User: What chemical problem does this site on 2-methylisocitrate lyase pose for a 65-residue minibinder?

Target: MNQLDKAIRFQALHQRDKAFVIPNPWDAGTARILASLGFEALATTSAGLAFSLGRRDAEGALTRAETLANAQQIVQATNLPVAADLENGFGDAPEVVAETIRLAAECGLVGGSIEDASGRKEQPIYDFSLSVERIAAAVESARSLPFPFVL

Starting binder: PTYTLRGVTTDGDRLTAEVEVDDDASLEETMRRLKEALEEIADEYDVLVLEVRFPNGLLSLEVVR

Predicted starting complex, target first:
């Protein structure tokens, strides 16, 4: 099943009236087990990945490259649609967030979540205006893709 | 073992439920049982959040929408 077919299926899951249950694998092995159990989609987990690498789940625990490599392994392990925990998009700037969405799509993901957490104690949540620009950039990037990408 | 499902309704009420699974159940049996329980609660209540976490704290199941 190709990425477009997965994207259409994932979008349909969000549009139906009945809720669905999504598990959070952290590697290809857990992804394959969960797929065999009748789940309809998978989501990555930054906490699970960080602990599997022997790290604490904290800001800066994972690079963008590590996160996307893990996501790609999970995508390749099964035929299920996969969405990723993309943290704060791995950069402050809206254009970095947009790039993260494009790279996520290139890994075979069909969705992702971006949070407002800056990773800094002094200002843990981005300014409202910057948060709006970051979200707008993410949405524009997702809409430019040749398939639905669920944010 | 006993797994605790935790959630919050759209009205802001907290939900908790316990699911008992045989100590010798396979991972497959455990996940199927927990998935069914989560679905039943989501059918009965309008939830904002509903999930279960495994004792290791890494694996979880959550209800979407």
């Amino acid at each position: 099943m190709n990425q477009l077919d997965k994207a259409i299926r994932f979008q349909a899951l969000h549009q139906r009236d009945k809720a669905f249950v999504i598990p959070n694998p952290w590697d290809a092995g857990t992804a394959r087990i969960l797929a065999s159990l009748g789940f309809e989609a998978l989501a990555t987990t930054s906490a699970g990945l960080a602990f599997s690498l022997g790290r604490r789940d904290a800001e800066g625990a994972l690079t963008r490259a590590e996160t996307l490599a893990n996501a790609q392994q999970i995508v390749q392990a099964t035929n299920l649609p996969v969405a990723a925990d993309l943290e704060n998009g791995f950069g402050d700037a809206p254009e970095v967030v947009a790039e993260t969405i494009r790279l996520a799509a290139e890994c075979g993901l069909v969705g992702g979540s971006i949070e407002d957490a800056s990773g800094r104690k002094e200002q843990p949540i981005y300014d409202f205006s910057l948060s709006v620009e970051r979200i707008a950039a993410a949405v524009e990037s997702a809409r430019s893709l040749p398939f639905p990408f669920v944010l | 073992p006993t797994y605790t499902l935790r959630g919050v309704t759209t009205d802001g009420d907290r939900l908790t439920a316990e699911v008992e699974v045989d100590d010798d159940a396979s991972l497959e049996e455990t996940m199927r049982r927990l998935k069914e329980a989560l679905e039943e609660i989501a059918d009965e209540y309008d939830v904002l959040v509903l999930e279960v976490r495994f004792p290791n704290g890494l694996l979880s199941l959550e209800v979407v929408r």

Advisor: The binder has to cover nonpolar side chains while satisfying the polar backbone that runs among them. In the starting model, its fourth strand pairs with the target's Phe20, Ile22 and Asn24, its first helix lies over the target's Val21, Leu37 and Phe39, and a loop reaches the target's Trp26 and Phe51. All structures and outcomes here are computed, with no experimental confirmation.

User: What does editing the binder's lysine 35 to histidine do to affinity?

Advisor: It reduces predicted affinity, so lysine stays. From the first helix, Lys35 rests against the target's Val21 and Phe39, whereas histidine touches only Val21. A short, rigid ring may follow this surface less well than lysine's flexible chain.

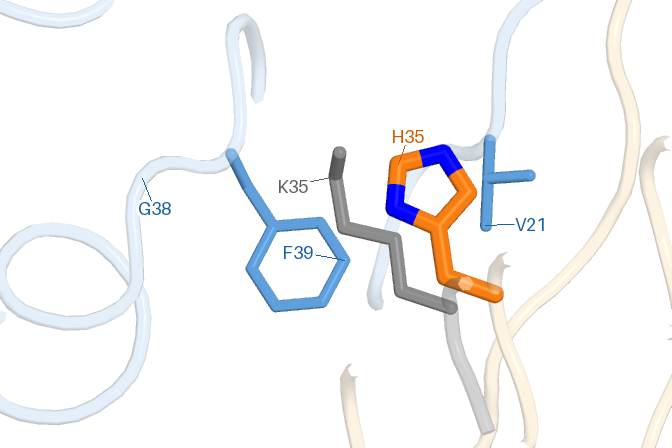
Lysine 35 to histidine near the target's Val21 and Phe39, with the old side chain gray, the new one orange and target residues blue. Throughout, dashed lines are the polar contacts of just the one model drawn; only those that persist from model to model count as bonds in the text.

User: What does glutamate 62 to arginine do?

Advisor: It raises predicted affinity, and this variant becomes the best design so far. Both residues, in the fourth strand, make a backbone hydrogen bond with the target's Ile22 and pack against it. The charge reversal or longer chain may help, but the unchanged contacts don't show how.

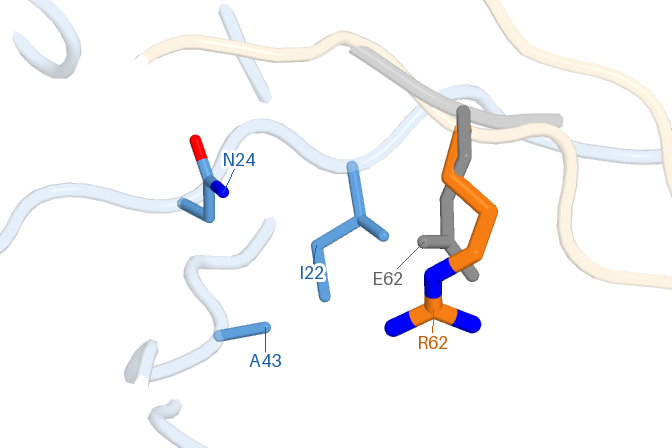
Glutamate 62 to arginine, with the target's Ile22, Asn24 and Ala43.

User: Does the variant with leucine 27 to arginine and lysine 35 to histidine lose affinity?

Advisor: Yes, the predicted loss is large, and neither edit is kept. Leu27, in the first helix, grazes the target's Ile33, while arginine finds no stable partner. His35 this time reaches both Val21 and Phe39 on the target. Histidine was already unfavorable alone, and a charge near nonpolar Ile33 may add to the cost.

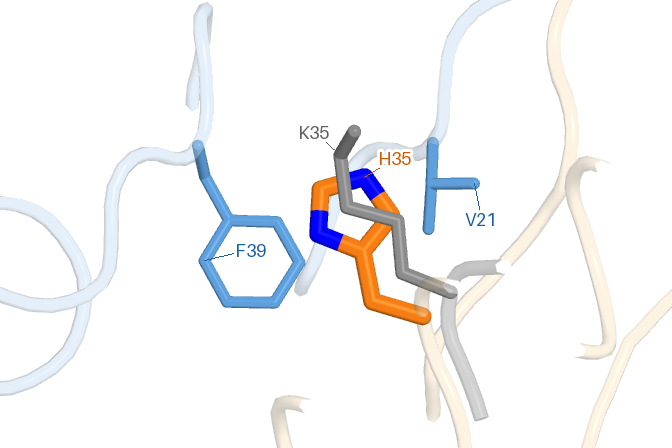
Lysine 35 to histidine in the double variant, beside the target's Val21 and Phe39.

User: Is binding lost with leucine 61 to isoleucine?

Advisor: Yes, modelled binding declines sharply, so leucine stays. Isoleucine keeps this strand position's contacts with the target's Pro23 and Phe39 and even adds Val21, but the binder's Leu58 loses its backbone hydrogen bond to the target's Asn24. Branching closer to the backbone may nudge the strand and adjoining loop out of place.

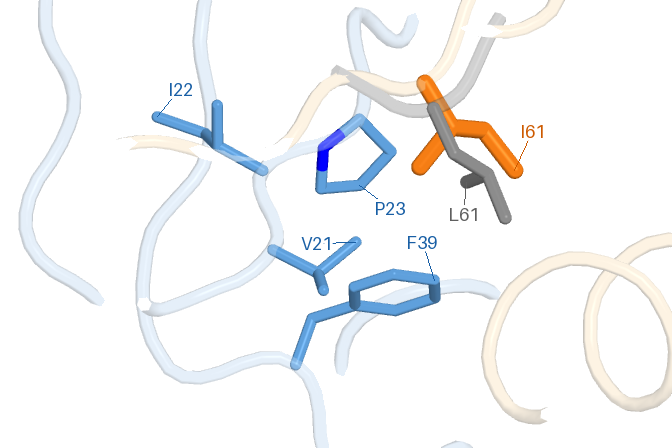
Leucine 61 to isoleucine among the target's Val21, Pro23 and Phe39.

User: What do leucine 38 to glycine and asparagine 56 to isoleucine do together?

Advisor: They greatly reduce predicted affinity and are dropped. Beforehand, the helix's Leu38 sits against the target's Val21, and the loop's Asn56 brushes the target's Trp26. The variant cannot be placed reliably on the target, so its contacts are unknown. Glycine removes a nonpolar side chain and tends to destabilize helices, but either edit could be responsible.

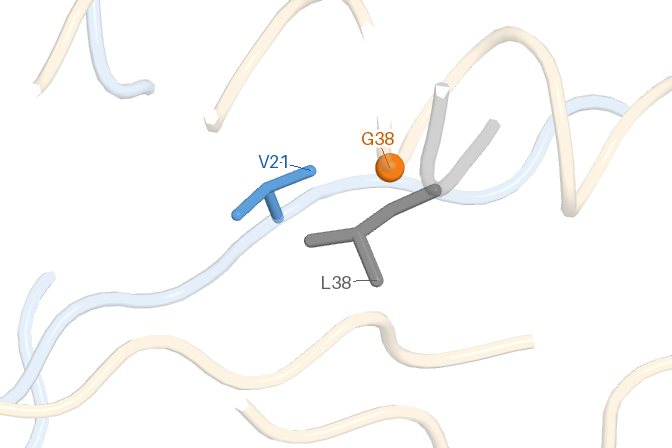
Leucine 38 to glycine, with the target's Val21.

User: What does methionine 31 to valine do to the binder's affinity?

Advisor: It raises it in the prediction, giving a new best design so far. Met31, in the first helix, contacts the target's Leu37, and valine contacts both Leu37 and Phe39. A compact nonpolar group probably lets the helix sit more snugly on this patch.

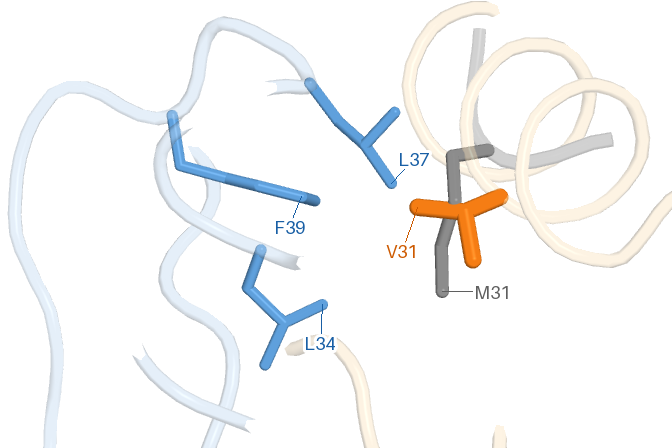
Methionine 31 to valine near the target's Leu34, Leu37 and Phe39.

User: Does the valine 31 to asparagine variant lose affinity?

Advisor: Yes, it is predicted to, so valine remains. Asparagine still touches the target's Leu37 and Phe39, and the binder's Val64 gains a contact with the target's His14. The likely cost is burying a polar amide against side chains that offer no hydrogen bonds to replace those with water.

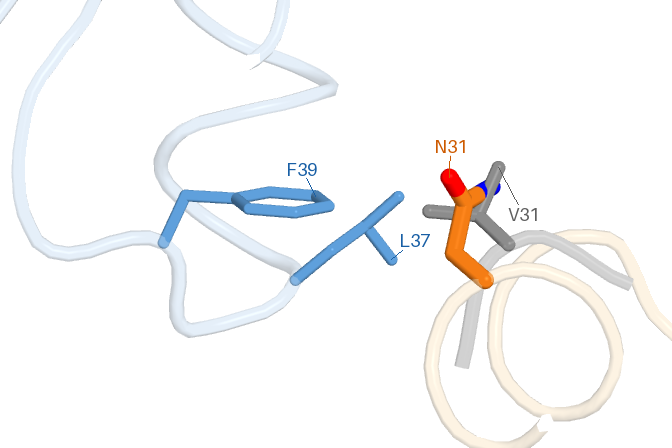
Valine 31 to asparagine against the target's Leu37 and Phe39.

User: Is binding lost with arginine 65 to asparagine?

Advisor: No, predicted binding is preserved, though with no gain the edit isn't adopted. Arg65, the binder's last residue, hydrogen bonds to the backbone of the target's Asp17, while asparagine only skims the target's His14 and Ala19. A bond at a mobile chain end may be worth little.

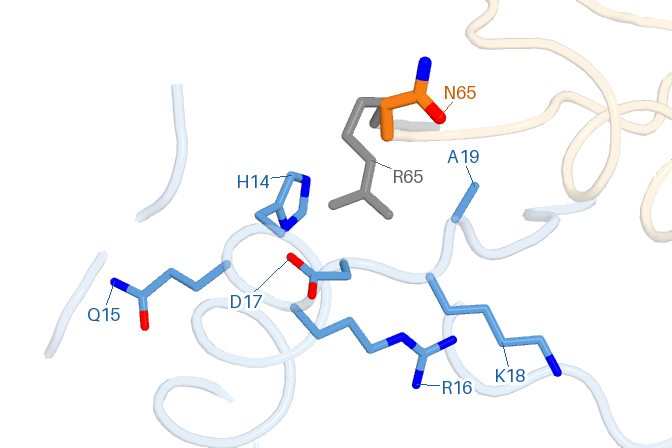
Arginine 65 to asparagine beside the target's His14, Asp17 and Ala19.

User: What do aspartate 43 to glycine and arginine 62 to valine do to affinity?

Advisor: They reduce predicted affinity steeply, and both are discarded. The helix's slight contact from Asp43 to the target's Lys18 disappears. Val62 keeps the backbone bond with the target's Ile22 but no longer packs against it. The binder's loop also loses the Leu58 bond to the target's Asn24 and the Leu59 contact with its Trp26. Valine may be too short, or glycine may loosen the helix; this variant can't separate the two.

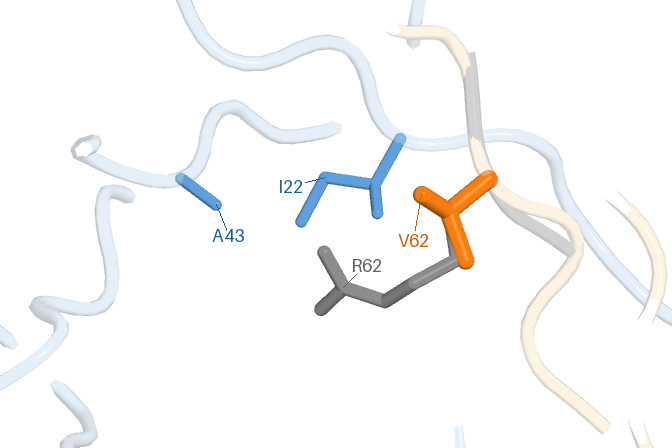
Arginine 62 to valine, with the target's Ile22 and Ala43.

User: What about leucine 58 to serine with arginine 65 to asparagine?

Advisor: Nothing meaningful changes in predicted affinity, so the best design so far stands. Serine still touches the target's Trp26 but gives up Phe51 and the backbone bond to Asn24. The binder's Leu59 leaves Trp26, and Asn65 trades the bond to the target's Asp17 for a faint touch on Ala19. New helix contacts may compensate, from Glu28 to the target's Ile33 and from Val31 to its Leu34.

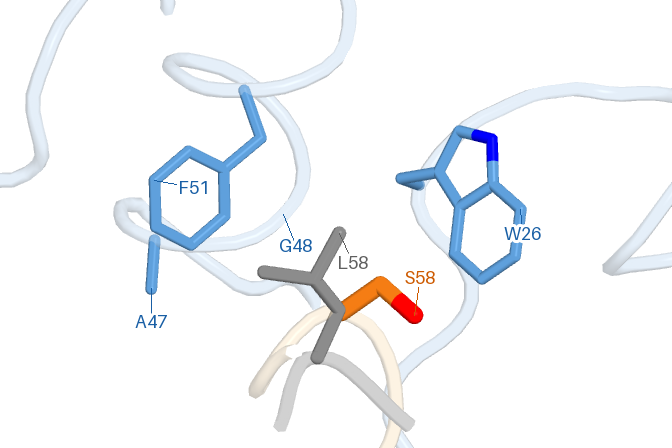
Leucine 58 to serine near the target's Trp26 and Phe51.

User: Does the leucine 59 to isoleucine variant lose affinity?

Advisor: Yes, heavily in the prediction, so leucine is retained. Both loop residues lie against the target's Trp26, so the contacts don't explain it. Since the two are isomers, shape or backbone preference is a likelier cause than hydrophobicity.

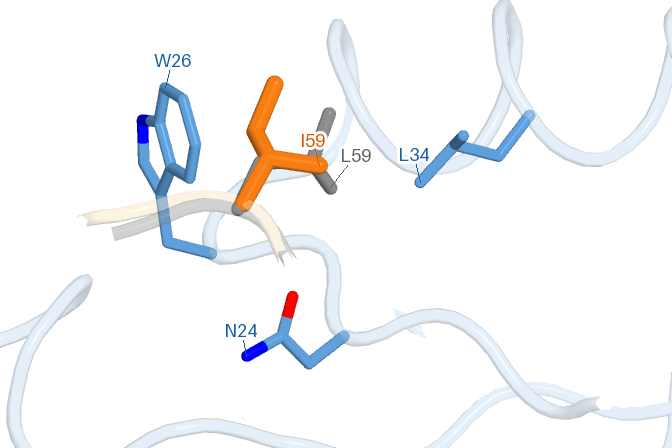
Leucine 59 to isoleucine, with the target's Asn24, Trp26 and Leu34.

User: Is binding lost with glutamate 39 to tryptophan?

Advisor: No, it is expected to hold about level, and glutamate stays. Tryptophan keeps this helix position's contact with the target's Val21, adds Lys18 and hydrogen bonds to the backbone of Ala19. Elsewhere, the binder's Leu27 replaces Val31 on the target's Leu37, and Leu59 reaches the target's Leu34. The interface seems to rearrange without a net benefit.

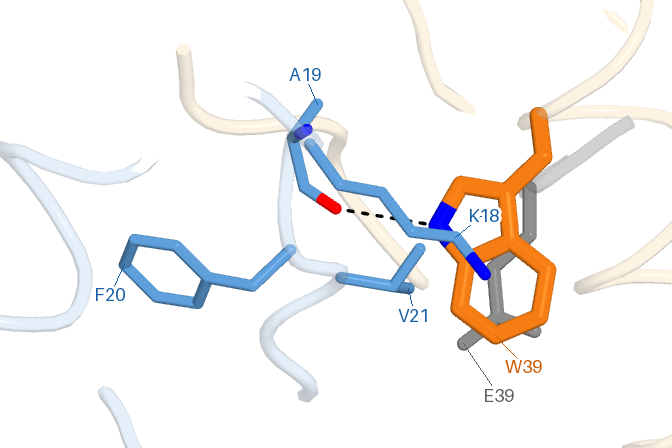
Glutamate 39 to tryptophan near the target's Lys18, Ala19 and Val21.

User: What does leucine 38 to methionine do to affinity?

Advisor: It reduces computed affinity and isn't carried forward. Either side chain meets the target's Val21, so the contacts give no clear reason. Leucine's branched end may fill the space better than methionine's more flexible chain.

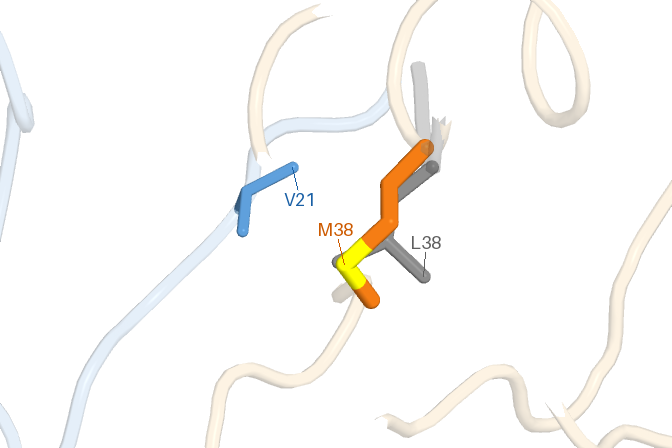
Leucine 38 to methionine against the target's Val21.

User: What happens with leucine 59 to isoleucine and leucine 61 to isoleucine combined?

Advisor: Predicted affinity falls a long way, and both leucines stay. Ile59 still meets the target's Trp26, and Ile61 its Pro23 and Phe39, but the binder's Leu58 again loses its bond to the target's Asn24. Each edit was costly alone, and neither rescues the other.

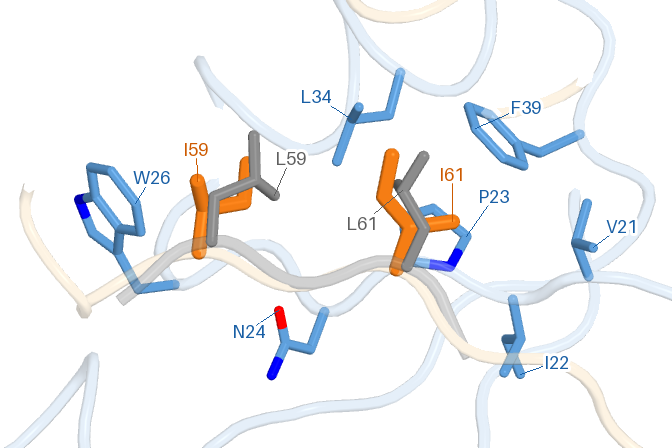
Leucines 59 and 61 to isoleucine, with the target's Pro23, Asn24, Trp26 and Phe39.

User: Does the variant with leucine 27 to phenylalanine and valine 49 to serine lose affinity?

Advisor: No, it gains predicted affinity and becomes the best design so far. Leu27 has no consistent contact by this stage, whereas phenylalanine reaches the target's Ile33. Position 49, in the third strand, makes no lasting target contact as either residue. The ring's extra nonpolar coverage is a plausible cause, but neither edit appears alone, so the credit is uncertain.

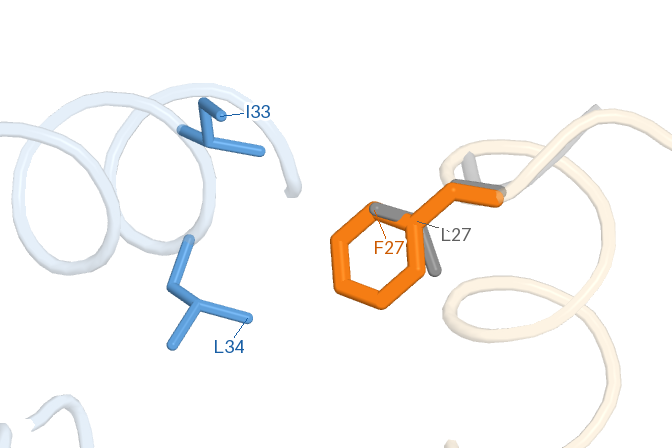
Leucine 27 to phenylalanine near the target's Ile33 and Leu34.

User: Is binding lost with lysine 35 to leucine and arginine 65 to lysine?

Advisor: Yes, modelled binding declines, and neither is adopted. Leu35 adds the target's Val21 to lysine's Phe39 contact. Lys65 settles against the target's Ala19, where arginine now only grazes it and His14, and the binder's Phe27 gains the target's Leu34. These added contacts don't explain a decline. Histidine's earlier result makes position 35 the likelier suspect, though that is an inference.

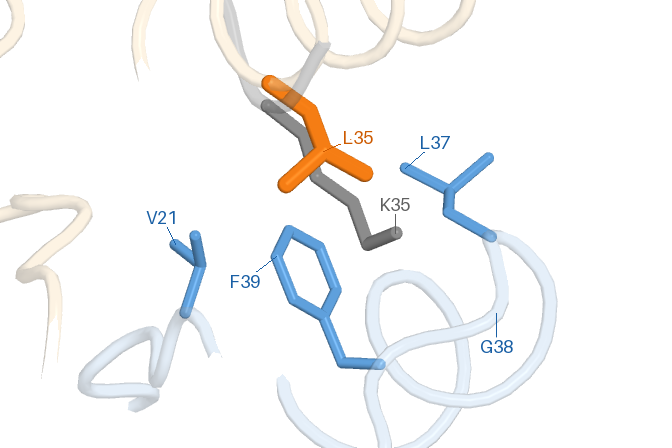
Lysine 35 to leucine beside the target's Val21 and Phe39.

User: What does serine 60 to leucine do to affinity?

Advisor: It reduces predicted affinity, so serine stays. Ser60, in the fourth strand, makes several hydrogen bonds with the target's Asn24, and leucine keeps only the backbone-to-backbone pairing. The binder's Leu58 also loses its hold on the target's Asn24 and Trp26. The helix gains contacts with the target's Ile33 and Leu34, but these apparently can't make up for the lost hydroxyl and shifted loop.

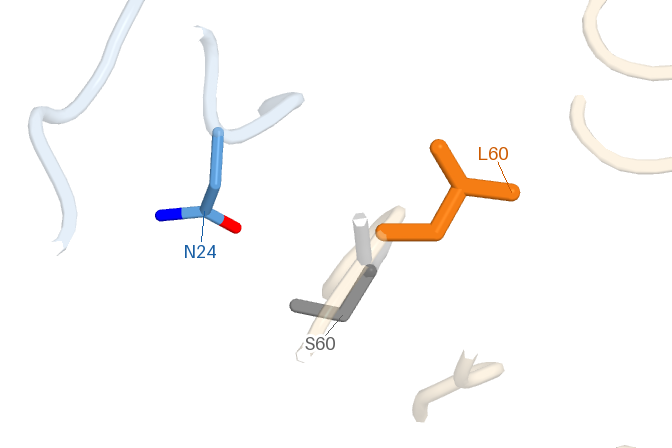
Serine 60 to leucine at the target's Asn24.

User: Which design is best overall?

Advisor: The one carrying glutamate 62 to arginine, methionine 31 to valine, leucine 27 to phenylalanine and valine 49 to serine. It is predicted to bind far better than the start, with a confidently modelled interface.

Final binder: PTYTLRGVTTDGDRLTAEVEVDDDASFEETVRRLKEALEEIADEYDVLSLEVRFPNGLLSLRVVR

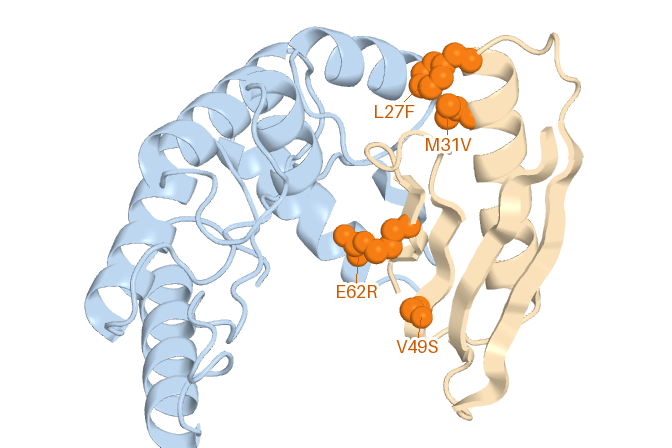
The final complex, with the target pale blue, the binder pale orange and side chains that differ from the start as orange spheres.

User: So what does this target want from a binder?

Advisor: The predictions favor a strand paired with the target's backbone, with the binder's Ser60 on Asn24, Arg62 on Ile22 and Val64 on Phe20. Position 60 suits a small hydroxyl, and 62 prefers arginine to glutamate. Leucine is favored at 59, against the target's Trp26, and at 61, against its Pro23 and Phe39.

On the helix, they favor compact, nonpolar valine at 31 over the target's Leu37 and Phe39, lysine at 35 by Phe39, leucine at 38 on Val21, and probably phenylalanine at 27 on Ile33. Binder positions 39, 58 and 65 look more tolerant.

They weigh against isoleucine at 59 or 61, a polar amide at 31, histidine at 35, methionine at 38 and a bulky nonpolar group at 60. Extra contacts alone don't ensure a better prediction, which seems to depend more on side-chain shape and well-matched polarity.